# Substitutions in a minibinder against a cyclophilin TM1367-like protein

The target was a bacterial cyclophilin TM1367-like domain-containing protein.

Target sequence: MSAIRIFWPSGQVTITLRDTISAKALLAARPIQSTANIWGDEVYCQVPFTVAPEADASTVVDKGAVCFWLEGNALALLFGPTPISSSNECRLISAANILGHIDGNPELLRSINQHNPIRIEPV

Starting binder sequence: RRELTEEEEEELREKLERLFREFLEQLREYRKRNPDISAEEIEEIFSLFQNFLKVIVESFEDKNLNQ

Modelled complex:
């Protein structure tokens, strides 16, 4: 199992990666500098790679999921409902490949603000 | 610097229109579940949705203009 770290001004989190094409692309692209965007309890940031949809691409994911948002070429971290969620579901605006999960407490992502610098680095 | 072709522009327009329709439908359902939501909160949701559209346009252009 591979891992990465994501840093923002007020914190950091470690991500455990699946063995998927999206996860491999993310590993190959490190280090990444990007900028945070907020969508309810979702943080996303553009990344410098593109991958095709994978068989289990979805718009609703589990809390703590780390995804590649296909239409935006962005890493997306889901930790609760978004403005378009029906209940407590973690719902993206459109389909994403699920590439990993946040280690520890996903609520730490709540400290990320719109426009925060995001760094994605090896463990 | 090249411009998007007519076909690429239409593809982008259709994508954005679909997402906007889906967003409005979901926002309508959200407002039914949250009838006390303020006008300011609704405006913020629209602003955040506009960020999505900007990212989609930028991603689309990166895929098609930088190849």

All structures and changes in binding described here were predicted, not measured.

Variant 1. The predicted effect of N51V and K63R on binding was neutral. On binder helix 2, V51 only grazed target N37, Y44 and Q114, as the asparagine had. R63 went beyond the lysine's marginal contacts, resting against target T50 and hydrogen bonding to N73, for no net benefit. The starting design remained the baseline.

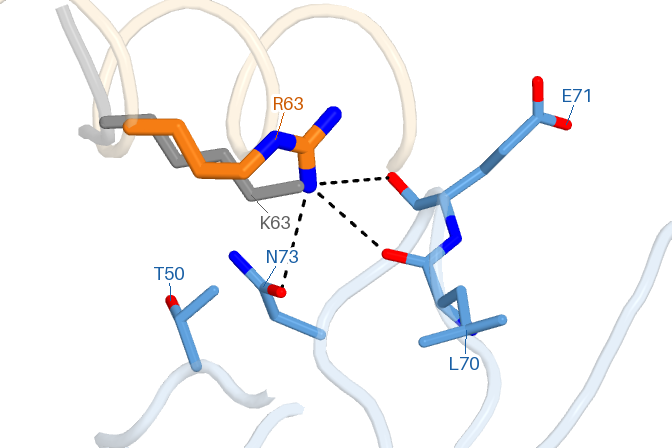
K63R near target T50, L70, E71 and N73, with the old side chain in gray, the new one in orange and target residues in blue. Throughout, dashed lines are the polar contacts of just the one model drawn; some don't hold up in repeat predictions, and the text doesn't count them.

Variant 2. With L48E and K63R introduced, predicted affinity held steady. Binder E48 kept the leucine's contact with target W39, added I38 and hydrogen bonded to the G40 backbone. Binder R63 bonded to the target E71 backbone. Packing against target E71 and N73 was lost elsewhere, perhaps cancelling these gains, and neither substitution was kept.

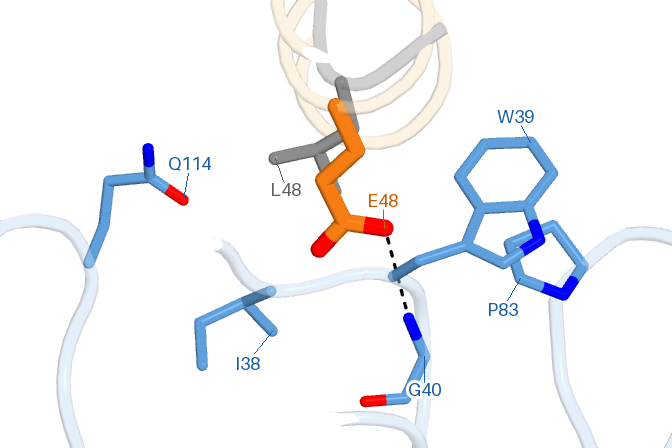
L48E beside target I38, W39 and G40.

Variant 3. Given K15Y and F49Y, the variant was expected to fall short of the baseline in binding. Binder K15 had formed a salt bridge with target E71, and binder F49 had leaned on target I93. The variant could not be placed reliably, but losing the charge or adding a hydroxyl at a nonpolar contact may have hurt.

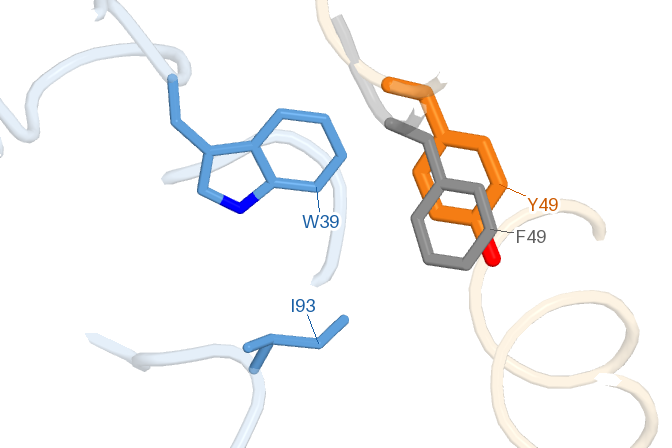
F49Y beside target W39 and I93.

Variant 4. The I45F and F52Y variant was predicted to bind the target worse. Binder position 45 still met target P83. Binder Y52 kept the phenylalanine's place among target W39, Y44, W69 and I93 and added a hydrogen bond to E42. That bond may not have repaid the cost of burying a hydroxyl, and binder S59 lost its bond to target N73.

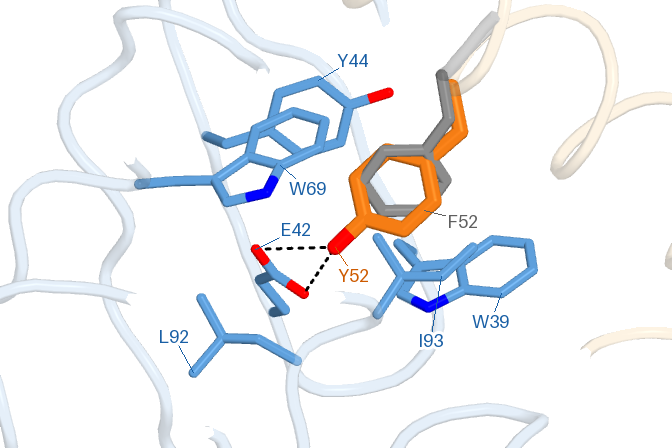
F52Y among target W39, E42, Y44, W69 and I93.

Variant 5. Modelled binding after I45F and F52W was far worse than that of the baseline. No dependable pose emerged. Since variant 4 also carried I45F, the further decline pointed to tryptophan, probably too large for the pocket formed by target W39, Y44, W69 and I93.

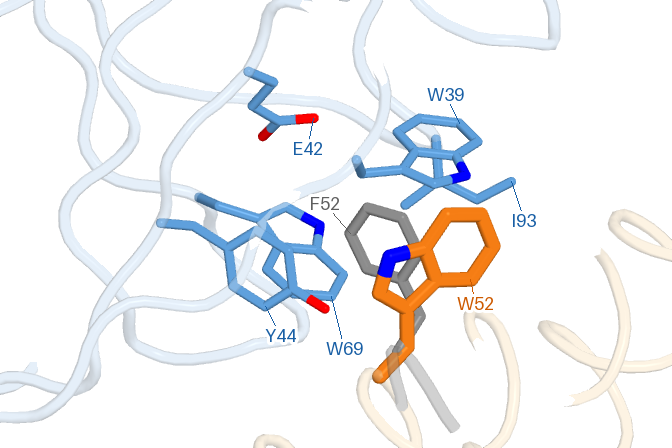
F52W among target W39, E42, Y44, W69 and I93.

Variant 6. The predicted effect of F23Y and F52H on binding was strongly favorable. On binder helix 1, F23 had only brushed target W39 and I84, whereas Y23 settled against target I93. Binder H52 retained the pocket contacts and gained a hydrogen bond through its backbone to target Y44. Binder L19 also reached target W69. A smaller flat ring at 52 may have let the helices seat better, although neither substitution was tested alone. Both entered the baseline.

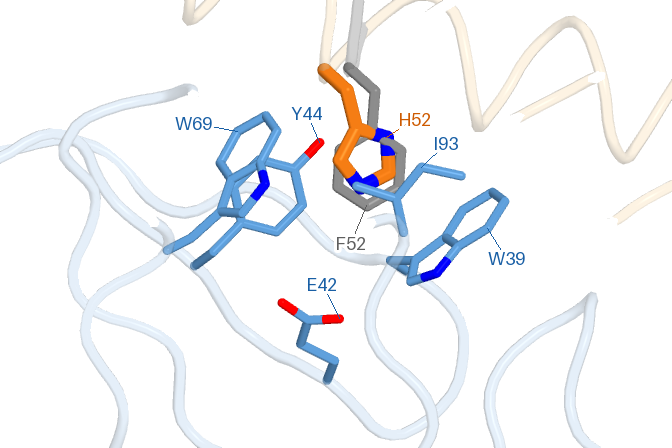
F52H among target W39, E42, Y44, W69 and I93.

Variant 7. With E3S and I56A introduced, computed affinity was about unchanged. Binder position 3, in a loop, had no lasting target contact in either form. Binder A56 gave up the isoleucine's packing against target W69 and E71 and merely skimmed E71 and G72, suggesting that bulk there was dispensable. The pair was not adopted.

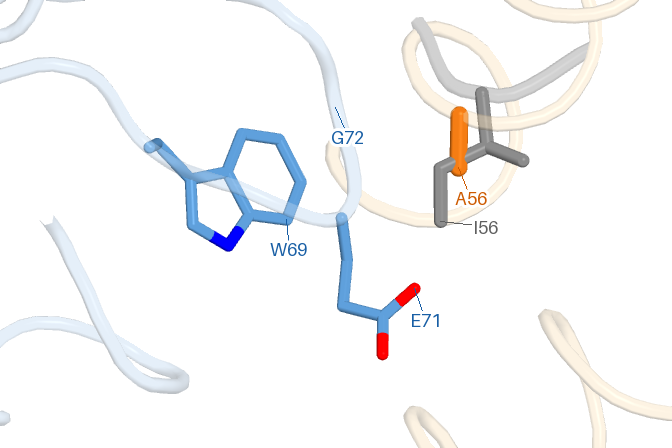
I56A near target W69, E71 and G72.

Variant 8. Given R33K and I56A, the variant was expected to surpass the baseline in binding. Binder R33 had hydrogen bonded to target S86 and the I84 backbone, while K33 scarcely reached S86. Binder A56 again shed packing. Elsewhere, binder Q26, Y30 and S59 gained packing against target R91, S85 and Q46, respectively, so shorter side chains may have eased the overall fit. Comparison with variant 7 hinted at a role for R33K without isolating it. Both substitutions were carried forward.

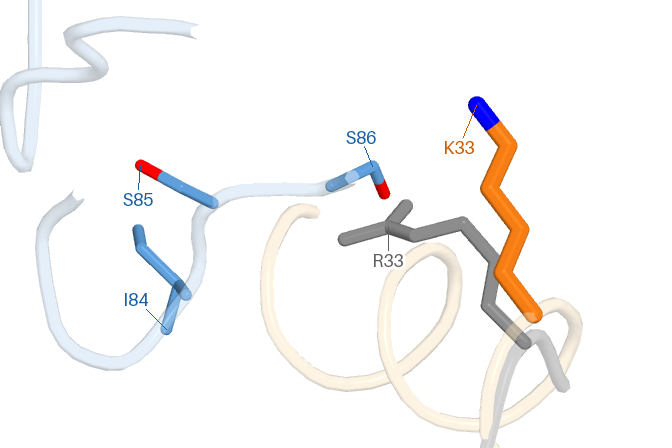
R33K beside target I84, S85 and S86.

Variant 9. The L19Q and Y23R variant was predicted to bind far worse. Binder L19 had covered target W69 and I93, with binder Y23 also against I93. The new complex was too uncertain to interpret, but an amide and a charged group were probably poor partners for this hydrophobic patch.

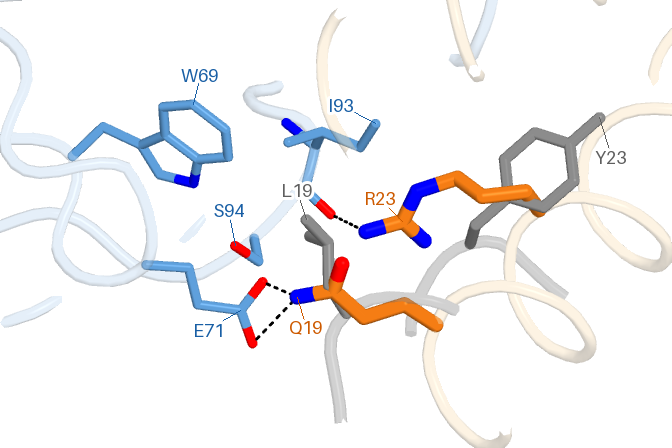
L19Q and Y23R near target W69, E71, I93 and S94.

Variant 10. Predicted binding after N51L and H52L was much weaker than that of the baseline. The binder adopted a different pose. Its formerly peripheral position 51 now pressed against target Y44, Q46 and W69. Binder L52 met target W69 and E71, abandoning the histidine's contacts with W39, Y44 and I93. A flat ring at 52 may have been needed to anchor the helix, or L51 may have competed for the aromatic surface.

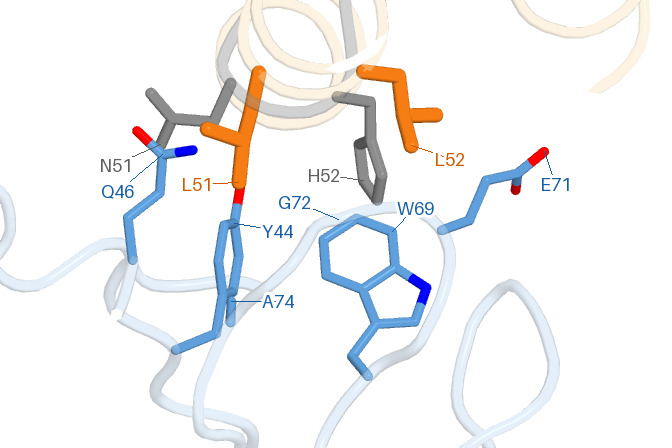
H52L and N51L near target Y44, Q46, W69 and E71, with the old binder laid onto the new pose.

Variant 11. The computed effect of K15H and I45F on binding was severely detrimental. Binder K15 had held target E71 through a salt bridge and a bond to its backbone, while binder I45 lay loosely by target W39, P83 and I84. No trustworthy pose resulted. Histidine, shorter and mostly neutral, was unlikely to replace the lysine, though the larger ring at 45 may also have contributed.

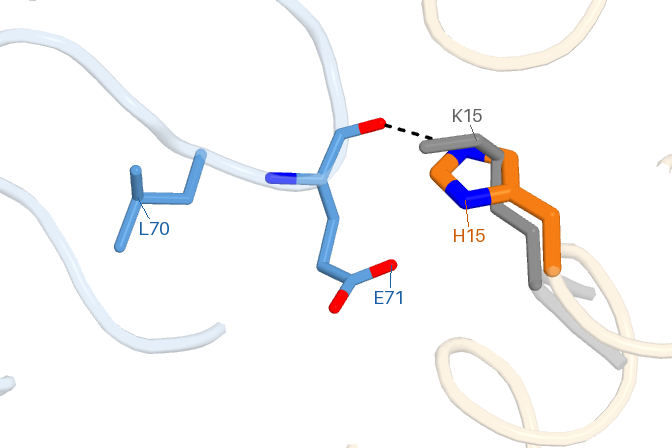
K15H beside target L70 and E71.

Variant 12. With Q26V and I45Y introduced, predicted affinity fell sharply. Binder Q26 had lain against target I84 and R91, hydrogen bonding to R91 and the backbone of L92 and I93. A valine side chain cannot make such bonds, which may explain why no clear binding arrangement emerged. Any cost of tyrosine at the lightly engaged binder position 45 could not be separated out.

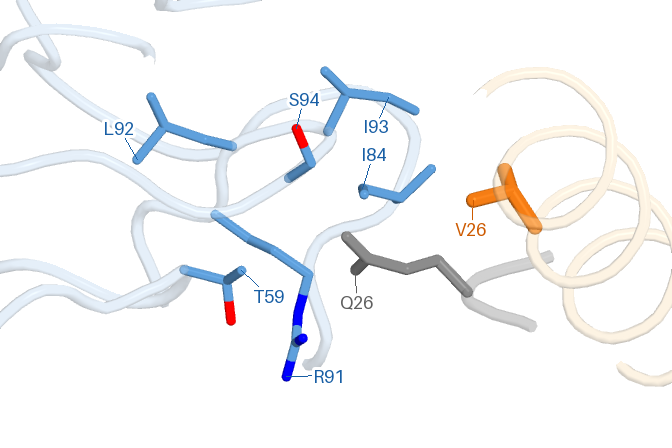
Q26V near target I84, R91, L92 and I93.

Variant 13. Given F49K and A56D, the variant was expected to fall far short of the baseline in binding. Its placement was uncertain, leaving only the old contacts as a guide. Binder K49 put a charge where phenylalanine had covered target I93, and binder D56 put an acid near target E71. Charge burial and repulsion were both plausible causes.

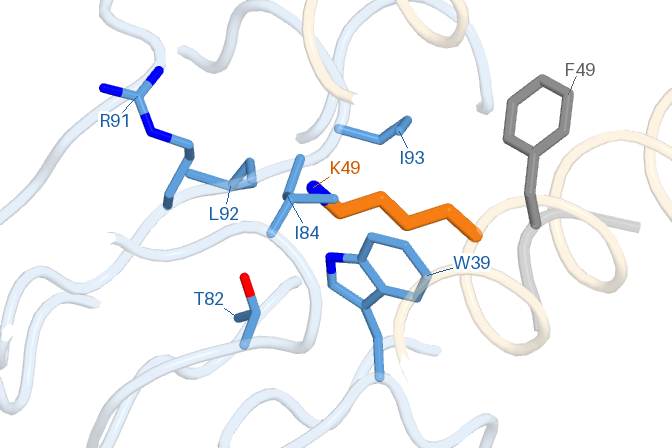
F49K near target W39, I84 and I93, with the variant laid onto the earlier design's pose.

Variant 14. The E22F and A56N variant bound far worse in the prediction. Binder position 22 exchanged contact with target S94 for I93, and binder N56 reached target W69, which the alanine had not. However, binder K15 lost both polar links to target E71, and binder L19 left target W69. The added packing apparently did not make up for these losses.

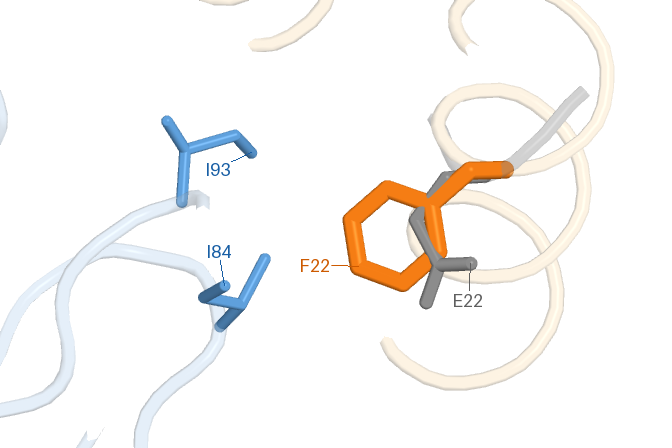
E22F beside target I84 and I93, with the old binder laid onto the new pose.

Variant 15. Computed binding after Q26F and Y30I was far poorer than that of the baseline. The substitutions removed the hydrogen-bonding amide of binder Q26 and the binder Y30 ring that had rested on target I84 and S85. The model found no convincing pose. As in variant 12, a nonpolar residue at 26 may have left the target loop's polar groups without a partner.

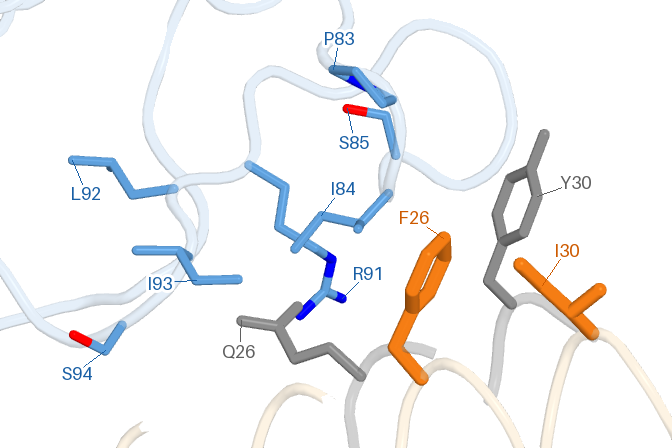
Q26F and Y30I near target I84, S85, R91, L92 and I93.

Variant 16. The predicted effect of L19F and K63R on binding was strongly detrimental. Binder F19 kept target I93 but traded W69 for E71, while binder R63 made firmer contact with target T50. Binder K15 lost its bond to the target E71 backbone, and binder E22 and Y23 came away from target S94 and I93. Because K63R had appeared in neutral variants, crowding of helix 1 by F19 seemed the likelier cause.

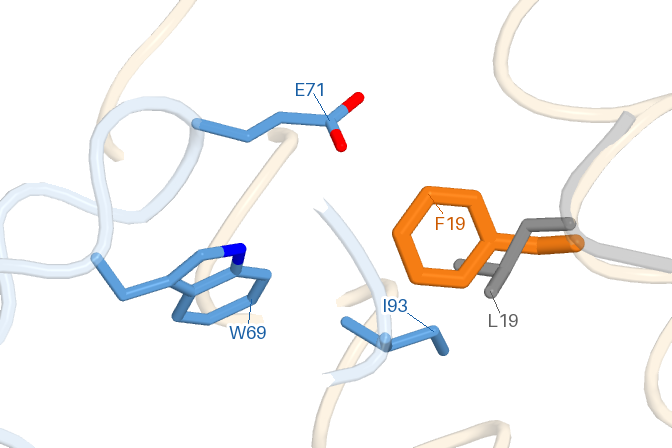
L19F near target W69, E71 and I93, with the old binder laid onto the new pose.

Variant 17. With L24E and E41R introduced, predicted affinity rose. Binder position 24 made no persistent target contact before or after, and binder position 41 went from none to a glancing touch on target P83. The contacts did not explain the gain. Both substitutions joined the baseline.

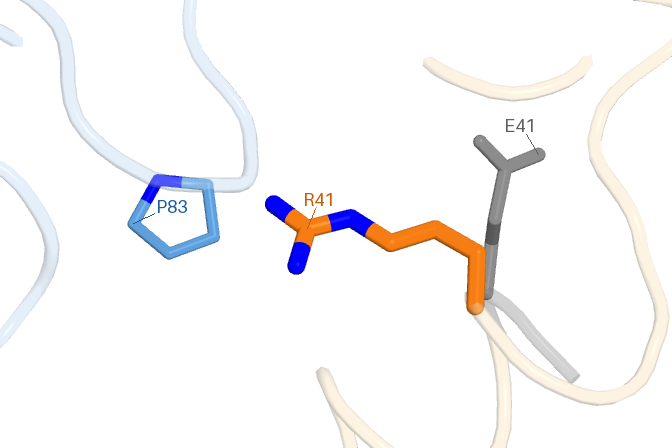
E41R near target P83.

Variant 18. Given E22K and L48E, the variant was expected to bind far less well than the baseline. Binder position 22 shifted from target S94 to I93, while binder position 48 stayed on target W39. Binder L19 and Y23 lost their packing against target W69 and I93, respectively, and binder Q26 lost its bond to target R91. As in variant 14, replacing E22 may have unsettled helix 1.

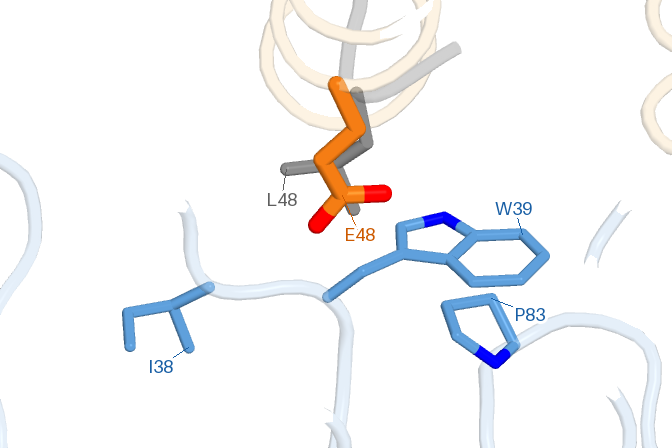
L48E beside target I38, W39 and P83.

Variant 19. The L48E and D62E variant was predicted to bind much worse. Binder E48 still met target W39, but binder E62 lost the aspartate's hydrogen bond to target Q46. Binder H52 also lost its backbone bond to target Y44, although binder N51 gained bonds to target N37 and Y44. L48E had been tolerated in variant 2, so the cost may have come from the longer acid at 62 or from how E48 fitted this later baseline.

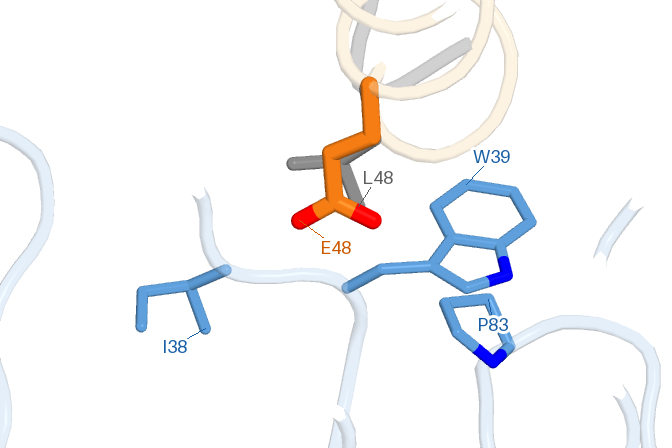
L48E with target I38, W39 and P83.

The best design was variant 17, which carried F23Y, L24E, R33K, E41R, F52H and I56A. It was predicted to bind far better than the starting design, with a confidently modelled interface.

Final binder sequence: RRELTEEEEEELREKLERLFREYEEQLREYRKKNPDISAERIEEIFSLFQNHLKVAVESFEDKNLNQ

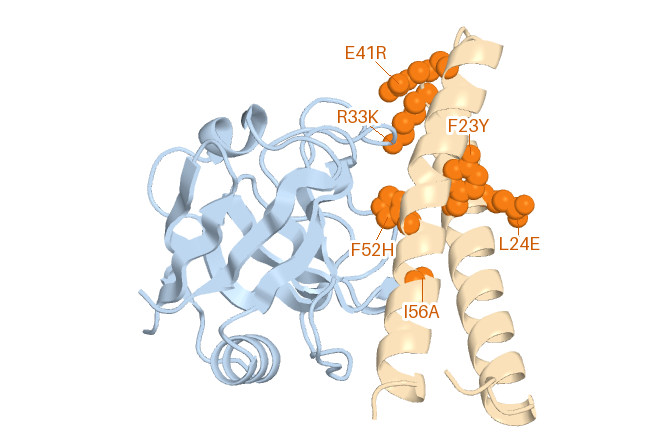
The final complex, with the target in pale blue, the binder in pale orange and side chains that differ from the start as orange spheres.

The predictions favored a compact, flat ring at binder position 52, seated among target W39, Y44, W69 and I93. Histidine did best there, introduced together with Y23. Binder L19, Y23, I45, L48, F49 and V55 covered the surrounding hydrophobic surface, while alanine sufficed at 56.

Around that core, the predictions favored polar partners: positive binder K15 and R18 for target E71, the binder Q26 amide for target R91 and the L92 and I93 backbone, and short binder S59 and D62 for the target G72 backbone and Q46. Binder E22 against target S94, and binder Y30 and K33 along the target loop from I84 to S86, completed the interface.

Because substitutions came in pairs, the lessons on what to avoid remained inferences. The predictions disfavored binders with larger rings or leucine at 52, aromatics at 45, nonpolar residues at 26, loss of the charge at 15, replacement of L19 or E22, or charges at 23, 49 and 56. Extra contacts generally brought no predicted benefit when they came at the expense of these anchors.